Researcher: The target is the Plasmid stabilization system protein from Euryarchaeota: MTWEIILTPGAERDLKNLPKADGKRIVDELTGLANEPYPRSCVKKLKGHKSMPLYSYRVGQYRIIMTIEDNVMVLFIIEIGGRGKIYRKY

The starting nanobody is: QLQLVESGGGLVQAGGSMRLSCAASGSIDGYFMGWHRQAPGKQRELVAAIIVQYTKYDDSVKGRFTISRDNTKNTVYLQMNSLKVEDTAVYYCARGNSLRGNFAYWGQGTQVTVSS

Backbone model:
Amino acid sequence: MTWEIILTPGAERDLKNLPKADGKRIVDELTGLANEPYPRSCVKKLKGHKSMPLYSYRVGQYRIIMTIEDNVMVLFIIEIGGRGKIYRKY
Amino acid sequence: QLQLVESGGGLVQAGGSMRLSCAASGSIDGYFMGWHRQAPGKQRELVAAIIVQYTKYDDSVKGRFTISRDNTKNTVYLQMNSLKVEDTAVYYCARGNSLRGNFAYWGQGTQVTVSS
């Protein structure tokens, strides 16, 4: 069972702004997450987002914010950023 | 439903160049796209993949092939230089989420034949 990854334009820009090695590591980790049969068990649900549940996935010092669309098996990547930036925003 | 249509294949002499195109019927923004090939009697193998600015190539084509994309045209390209007879195959465009996982959408393929 395989999930599809879709990056928002914002997440694409975030990746473009990262050091190349860090961005490549994040892409590889997201590919691994998409191949998990149950990606929800690998991510942390963020509090305070009742009407639009958001999840966080950790790659080193980076956090990846996503929605999880079970009905179509899609991980929709919203934002990628350093721990401090993500903490302040989410 | 998403459709992928490859074009640009044909006959080329060894040492030559060729550019394949893959036109998508819908957006490819934010998706993992790739080119695969299948030579006679062999399994389909990944040739190149791209997401955002990140690319991966099979070792047999590194330095000779370049994958690129134009999101405004929903098109993926494969520039093939210094072609060898062993590059002869049907080339497929695909959309998926990994280099070795299930790809959900595939094109019909375009034949590339490299003569010596």

Modeller: All structures and binding outcomes here are computed predictions, not measurements.

Researcher: Numbering each chain sequentially, binder Val52 rests against target Glu12 and Lys16, while binder Asn97 touches target Ala34 and hydrogen-bonds to the Trp3 backbone. Does V52P+N97G compromise recognition?

Modeller: Yes, predicted recognition is badly compromised, and no reliable pose emerges. Proline may distort CDR2 and glycine may loosen CDR3, but their effects cannot be separated.

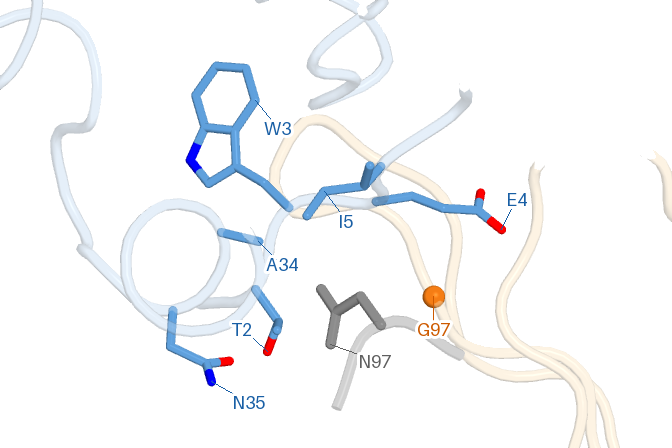
N97G laid onto the earlier pose near target Trp3 and Ala34, with the old side chain gray, the new residue orange and target residues blue. These views use one predicted model apiece and draw its polar contacts as dashes; the discussion ignores those that don't recur across predictions.

Researcher: In CDR1, Gly30 uses its backbone to hydrogen-bond to target Glu12 and the Leu7 backbone. Does G30Y sacrifice binding strength?

Modeller: Yes, predicted strength falls sharply, leaving the binder's placement uncertain. Such a close approach between backbones probably leaves no room for a ring.

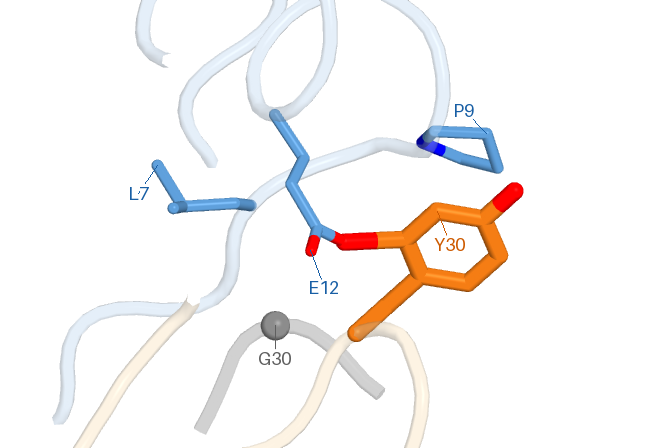
G30Y near target Leu7, Pro9 and Glu12.

Researcher: Binder Tyr54 lies against target Lys20, Gly23, Lys24 and Val27 and hydrogen-bonds to the Leu15 backbone. I need something at least as good as the working design. Does Y54S clear that bar?

Modeller: No, it is predicted to fall far short, with no convincing complex. Serine keeps a hydroxyl but probably can neither reach that backbone nor cover the helix as the ring does.

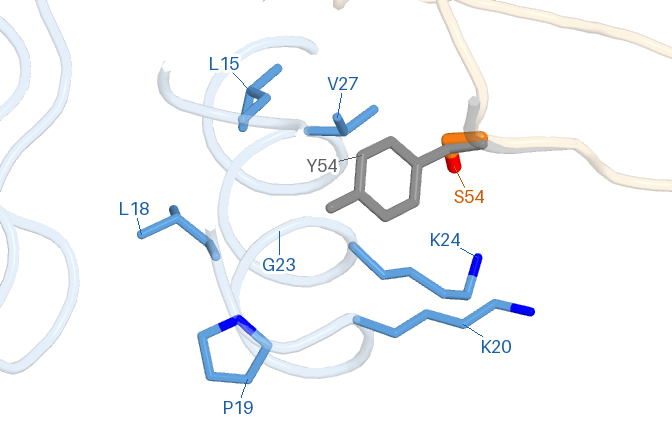
Y54S laid onto the earlier pose near target Leu15, Lys20, Gly23, Lys24 and Val27.

Researcher: How does V52K, replacing the valine against target Glu12 and Lys16, change affinity?

Modeller: Predicted affinity drops steeply, and the pose is unresolved. Lysine could in principle pair with Glu12, but its length and charge probably suit this spot beside Lys16 less than compact valine does.

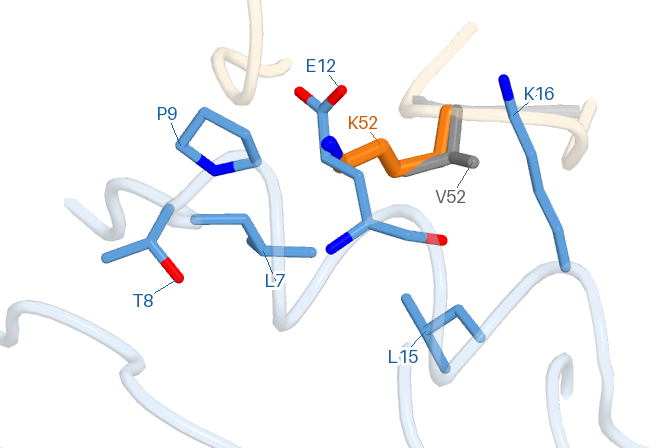
V52K laid onto the earlier pose near target Glu12, Leu15 and Lys16.

Researcher: Binder Ile51 contacts target Val27. Does I51V compromise recognition?

Modeller: Yes, modelled recognition is worse, without a dependable pose. Valine is only one carbon smaller, which suggests this hydrophobic contact needs isoleucine's full reach.

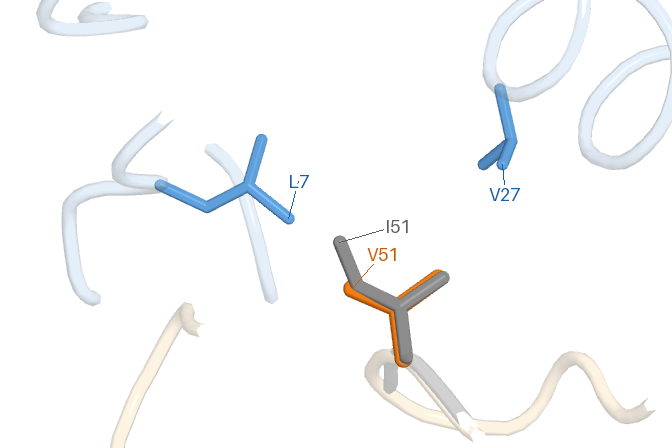
I51V near target Leu7 and Val27.

Researcher: Binder Tyr31 covers target Glu4 and Ile6, and binder Ile51 meets target Val27. Does Y31P+I51V sacrifice strength?

Modeller: Yes, predicted strength declines, and the new contacts are uncertain. Proline removes an aromatic surface from beside the target strand, but I51V is already harmful alone, so proline's share is unclear.

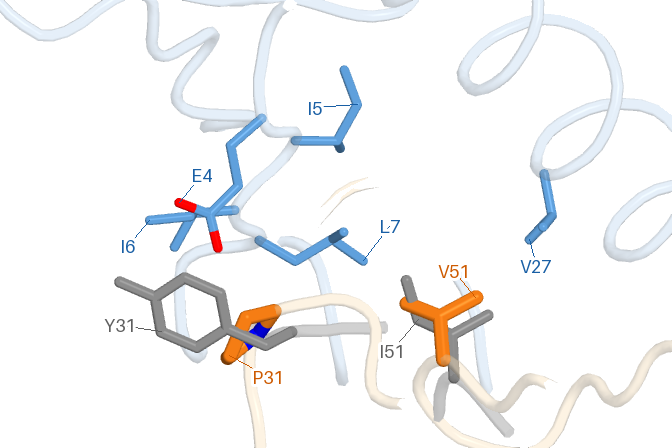
Y31P+I51V near target Glu4, Ile6, Leu7 and Val27.

Researcher: In CDR3, Arg95 forms a salt bridge with target Glu4. Does R95S at least match the working design?

Modeller: No, it falls far below it in the predictions and finds no settled position. Serine may be unable to maintain a useful polar contact with Glu4.

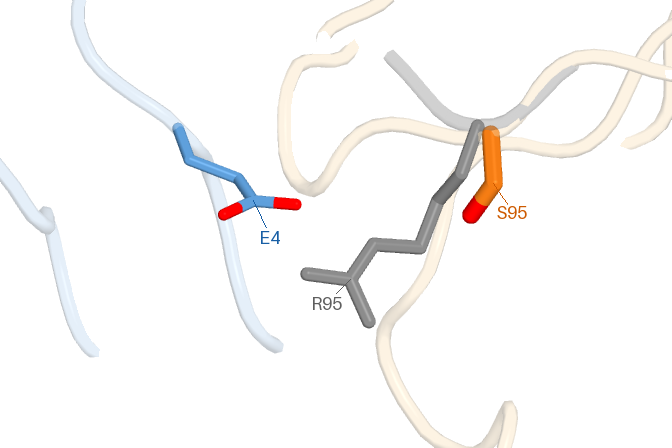
R95S laid onto the earlier pose near target Glu4.

Researcher: Binder Tyr54 spans the target helix around Gly23, whereas binder Asn102 only grazes target Thr2. How does Y54S+N102Y change affinity?

Modeller: Expected affinity is much lower, with no trustworthy pose. Losing Tyr54 is probably explanation enough, and a tyrosine at binder position 102 does not make up for it.

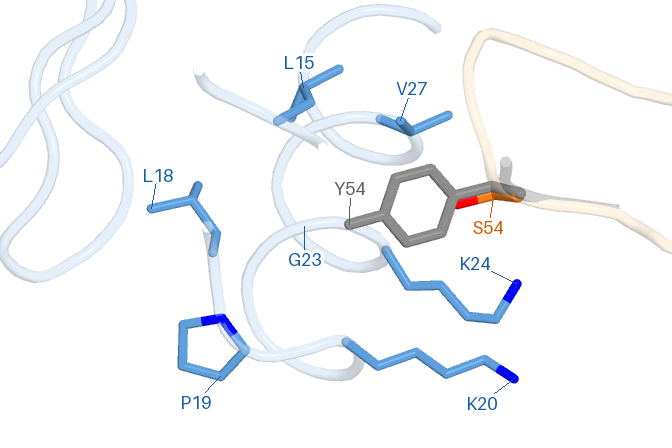
Y54S laid onto the earlier pose near target Leu15, Gly23 and Val27.

Researcher: Does I51T, replacing the isoleucine against target Val27, compromise recognition?

Modeller: Yes, severely in the prediction, which cannot place the binder reliably. Threonine keeps the branching but is shorter and more polar, probably a poor partner for Val27.

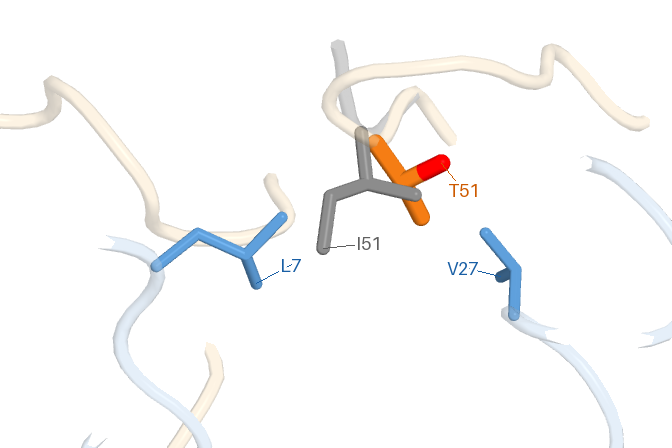
I51T laid onto the earlier pose near target Leu7 and Val27.

Researcher: Binder Asp29 only brushes target Leu7 and Glu12. Does D29S sacrifice strength?

Modeller: No, predicted strength improves, and D29S enters the working design. Ser29 hydrogen-bonds to target Glu12. The likely benefit is replacing repulsion between two carboxylates with a small, neutral hydrogen-bond donor.

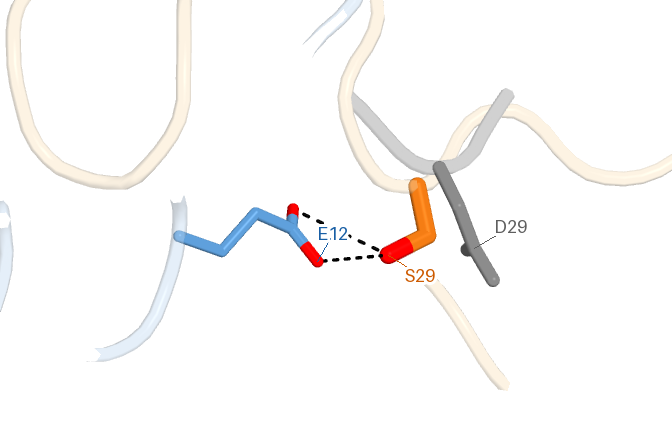
D29S near target Glu12.

Researcher: Binder Arg95 pairs with target Glu4, and binder Arg100 leans on target Thr31. Does R95N+R100Q clear the new bar?

Modeller: Yes, it is predicted to roughly match the working design, though it is not carried forward. Asn95 hydrogen-bonds to Glu4, Gln100 hardly reaches Thr31, and binder Leu99 loses target Val27. Meanwhile, binder Tyr54 gains a hydrogen bond to the target's Lys20 backbone, and binder Asn97 adds contact with target Ile5 and a backbone hydrogen bond with Thr31. These gains may offset the losses.

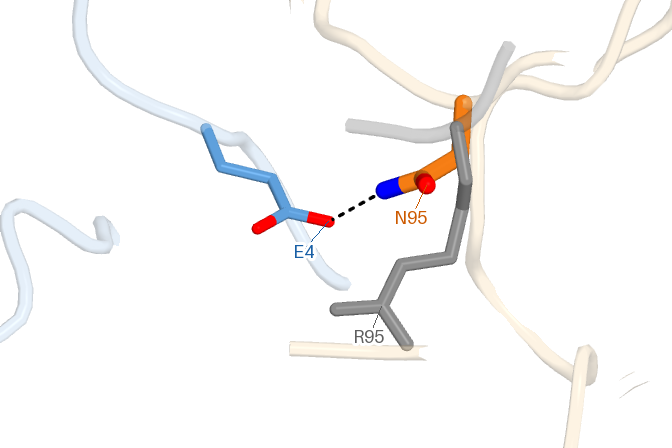
R95N near target Glu4.

Researcher: How does I51N, again at the contact with target Val27, change affinity?

Modeller: It greatly lowers predicted affinity, and no clear pose remains. A polar amide probably cannot replace isoleucine's hydrophobic packing.

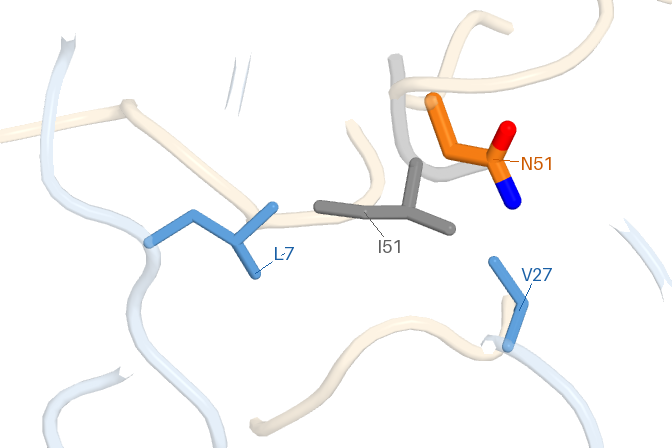
I51N near target Leu7 and Val27.

Researcher: Does R95T, giving up the salt bridge to target Glu4, compromise recognition?

Modeller: No, predicted recognition is about the same, and the working design keeps Arg95. Thr95 hydrogen-bonds to Glu4. Binder Tyr54 and Asn97 gain the same contacts as with R95N+R100Q, while binder Ser98 and Asn102 lose target Thr31 and Thr2, respectively. A neutral partner for Glu4 apparently can suffice. The contacts don't explain why serine fares so much worse, though that design also lacks D29S.

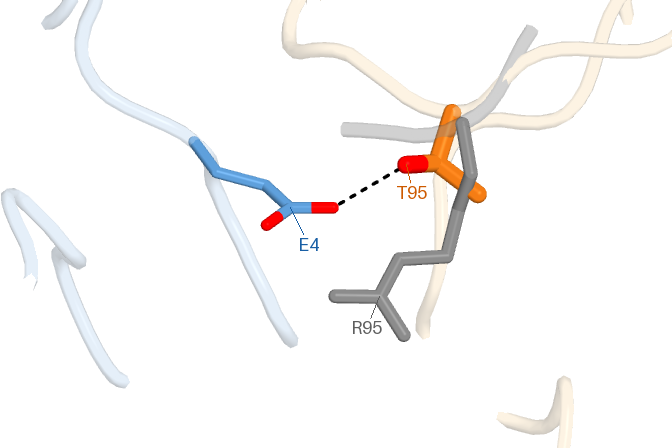
R95T near target Glu4.

Researcher: With Ser29 in place, binder Ile51 still meets target Val27. Does I51T sacrifice strength here?

Modeller: Yes, computed strength again drops heavily, with an uncertain pose. The improved CDR1 apparently cannot compensate for a shorter, polar residue at this hydrophobic contact.

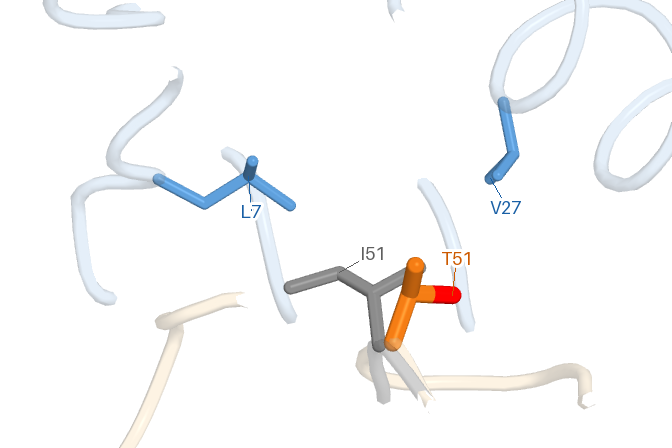
I51T laid onto the earlier pose beside target Leu7 and Val27.

Researcher: Binder Gln53 skims target Leu15 and Lys16, and binder Phe103 has no consistent target contact. Is Q53E+F103W at least as good as the working design?

Modeller: No, it is predicted to fall short. Glu53 forms a salt bridge with target Lys20, while Trp103 makes no lasting contact. That doesn't explain the loss, although the larger ring might disturb CDR3.

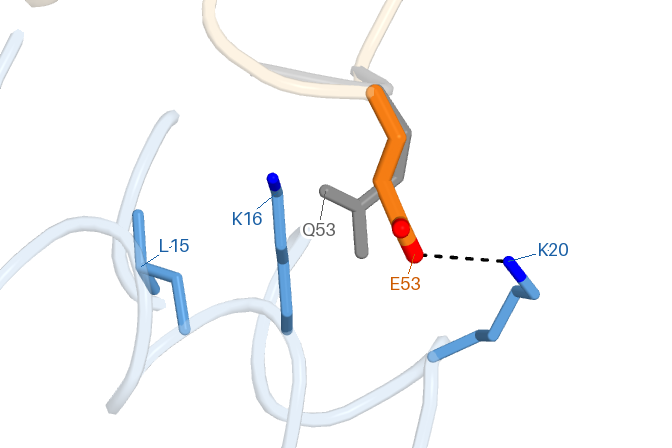
Q53E near target Leu15, Lys16 and Lys20.

Researcher: How does V52H, at the valine touching target Glu12 and Lys16, change affinity?

Modeller: Modelled affinity is far lower, with no credible placement. As with lysine, a larger, more polar side chain probably fits this site poorly.

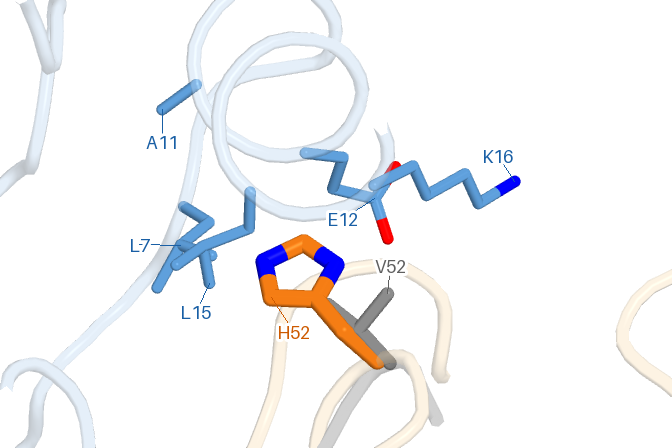
V52H laid onto the earlier pose near target Glu12, Leu15 and Lys16.

Researcher: Binder Leu99 sits against target Val27. Does L99Y compromise recognition?

Modeller: No, predicted recognition improves, so L99Y joins D29S in the working design. Tyr99 lies against target Thr31, which binder Ser98 no longer contacts. A broad ring may cover this helix face better than leucine.

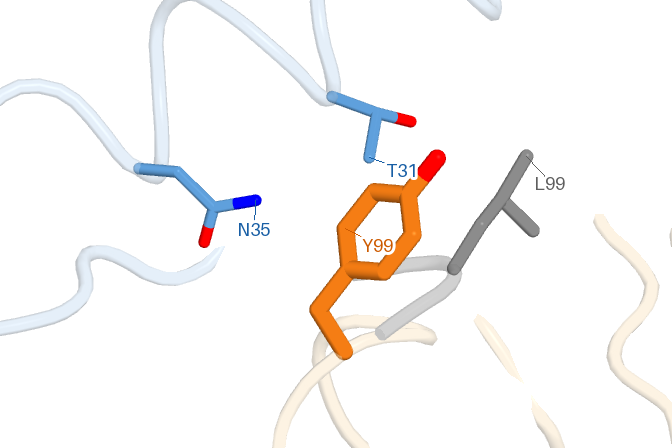
L99Y near target Thr31 and Asn35, with the old binder laid onto the new pose.

Researcher: Binder Gln53 still only grazes target Leu15 and Lys16, and binder Asn102 now has no persistent contact. Does Q53E+N102E sacrifice strength?

Modeller: No, predicted strength improves, and both edits are kept. Glu53 again pairs with target Lys20, while Glu102 has no stable partner. The salt bridge plausibly helps, but it also appears in the weaker Q53E+F103W design, and neither edit is seen alone.

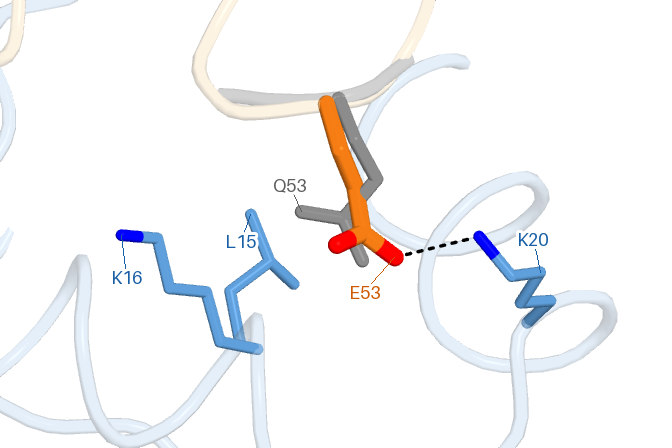
Q53E beside target Leu15, Lys16 and Lys20.

Researcher: Binder Tyr99 now touches target Thr31 only lightly, and binder Ala104 makes no regular contact. Does Y99F+A104H clear the working design's bar?

Modeller: Yes, it is predicted to surpass it, and both edits are kept. Phe99 nestles against target Val27 and Thr31, while His104 contacts target Glu4 and hydrogen-bonds to the Thr2 backbone. Binder Phe32 also gains target Thr31. Binder Asn97 leaves target Trp3, Glu4 and Ile5 to touch Thr31 and hydrogen-bond to its backbone. Better helix packing, the histidine's contacts or both could account for the gain.

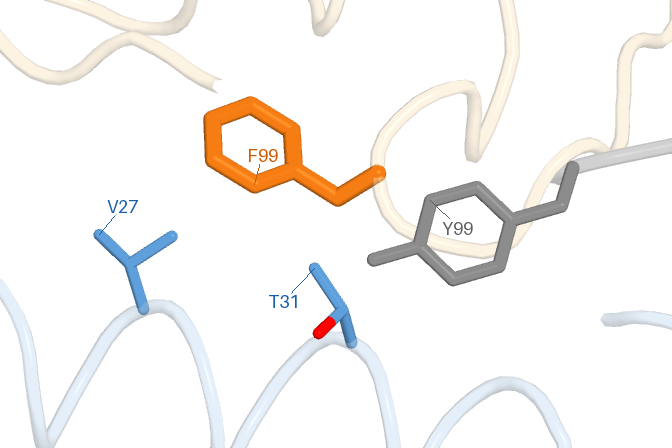
Y99F near target Val27 and Thr31, with the old binder laid onto the new pose.

Researcher: Which design is best overall?

Modeller: The one carrying D29S+Q53E+L99F+N102E+A104H, which has a confidently modelled interface and is predicted to bind far better than the start: QLQLVESGGGLVQAGGSMRLSCAASGSISGYFMGWHRQAPGKQRELVAAIIVEYTKYDDSVKGRFTISRDNTKNTVYLQMNSLKVEDTAVYYCARGNSFRGEFHYWGQGTQVTVSS

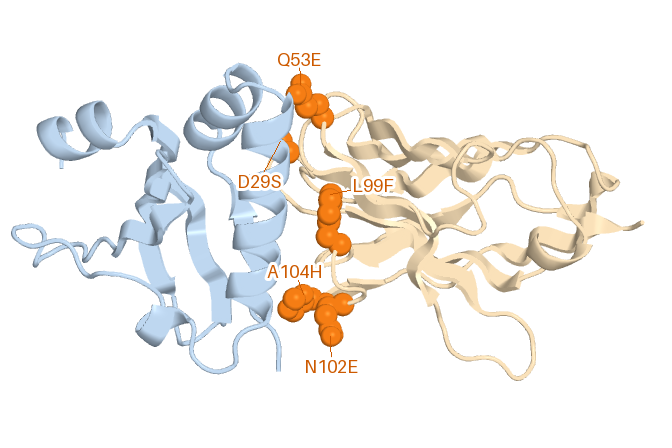
The final complex, with the target pale blue, the binder pale orange and side chains that differ from the start as orange spheres.

Researcher: What does this target want from a binder?

Modeller: The predictions favor a closely fitted core in CDR1 and CDR2. That means glycine at 30 against the target's Leu7 backbone, isoleucine at 51 against target Leu7 and Val27, compact valine at 52 beside target Glu12 and Lys16, and tyrosine at 54 lying along the helix while hydrogen-bonding to the target's Leu15 backbone.

Around that core, they favor a small neutral donor at binder position 29 for target Glu12 and an aromatic ring at 99 near target Val27 and Thr31. Binder position 95 appears to need a polar contact with target Glu4, whether from arginine, threonine or asparagine. The best design also pairs binder Glu53 with target Lys20 and binder Arg100 with target Asp28, and sets binder Glu102 and His104 against target Thr2, though their individual contributions are unresolved.

The predictions argue against bulk at binder position 30, shorter or polar residues at 51, large polar residues at 52, and serine at 54 or, at least in the starting design, at 95.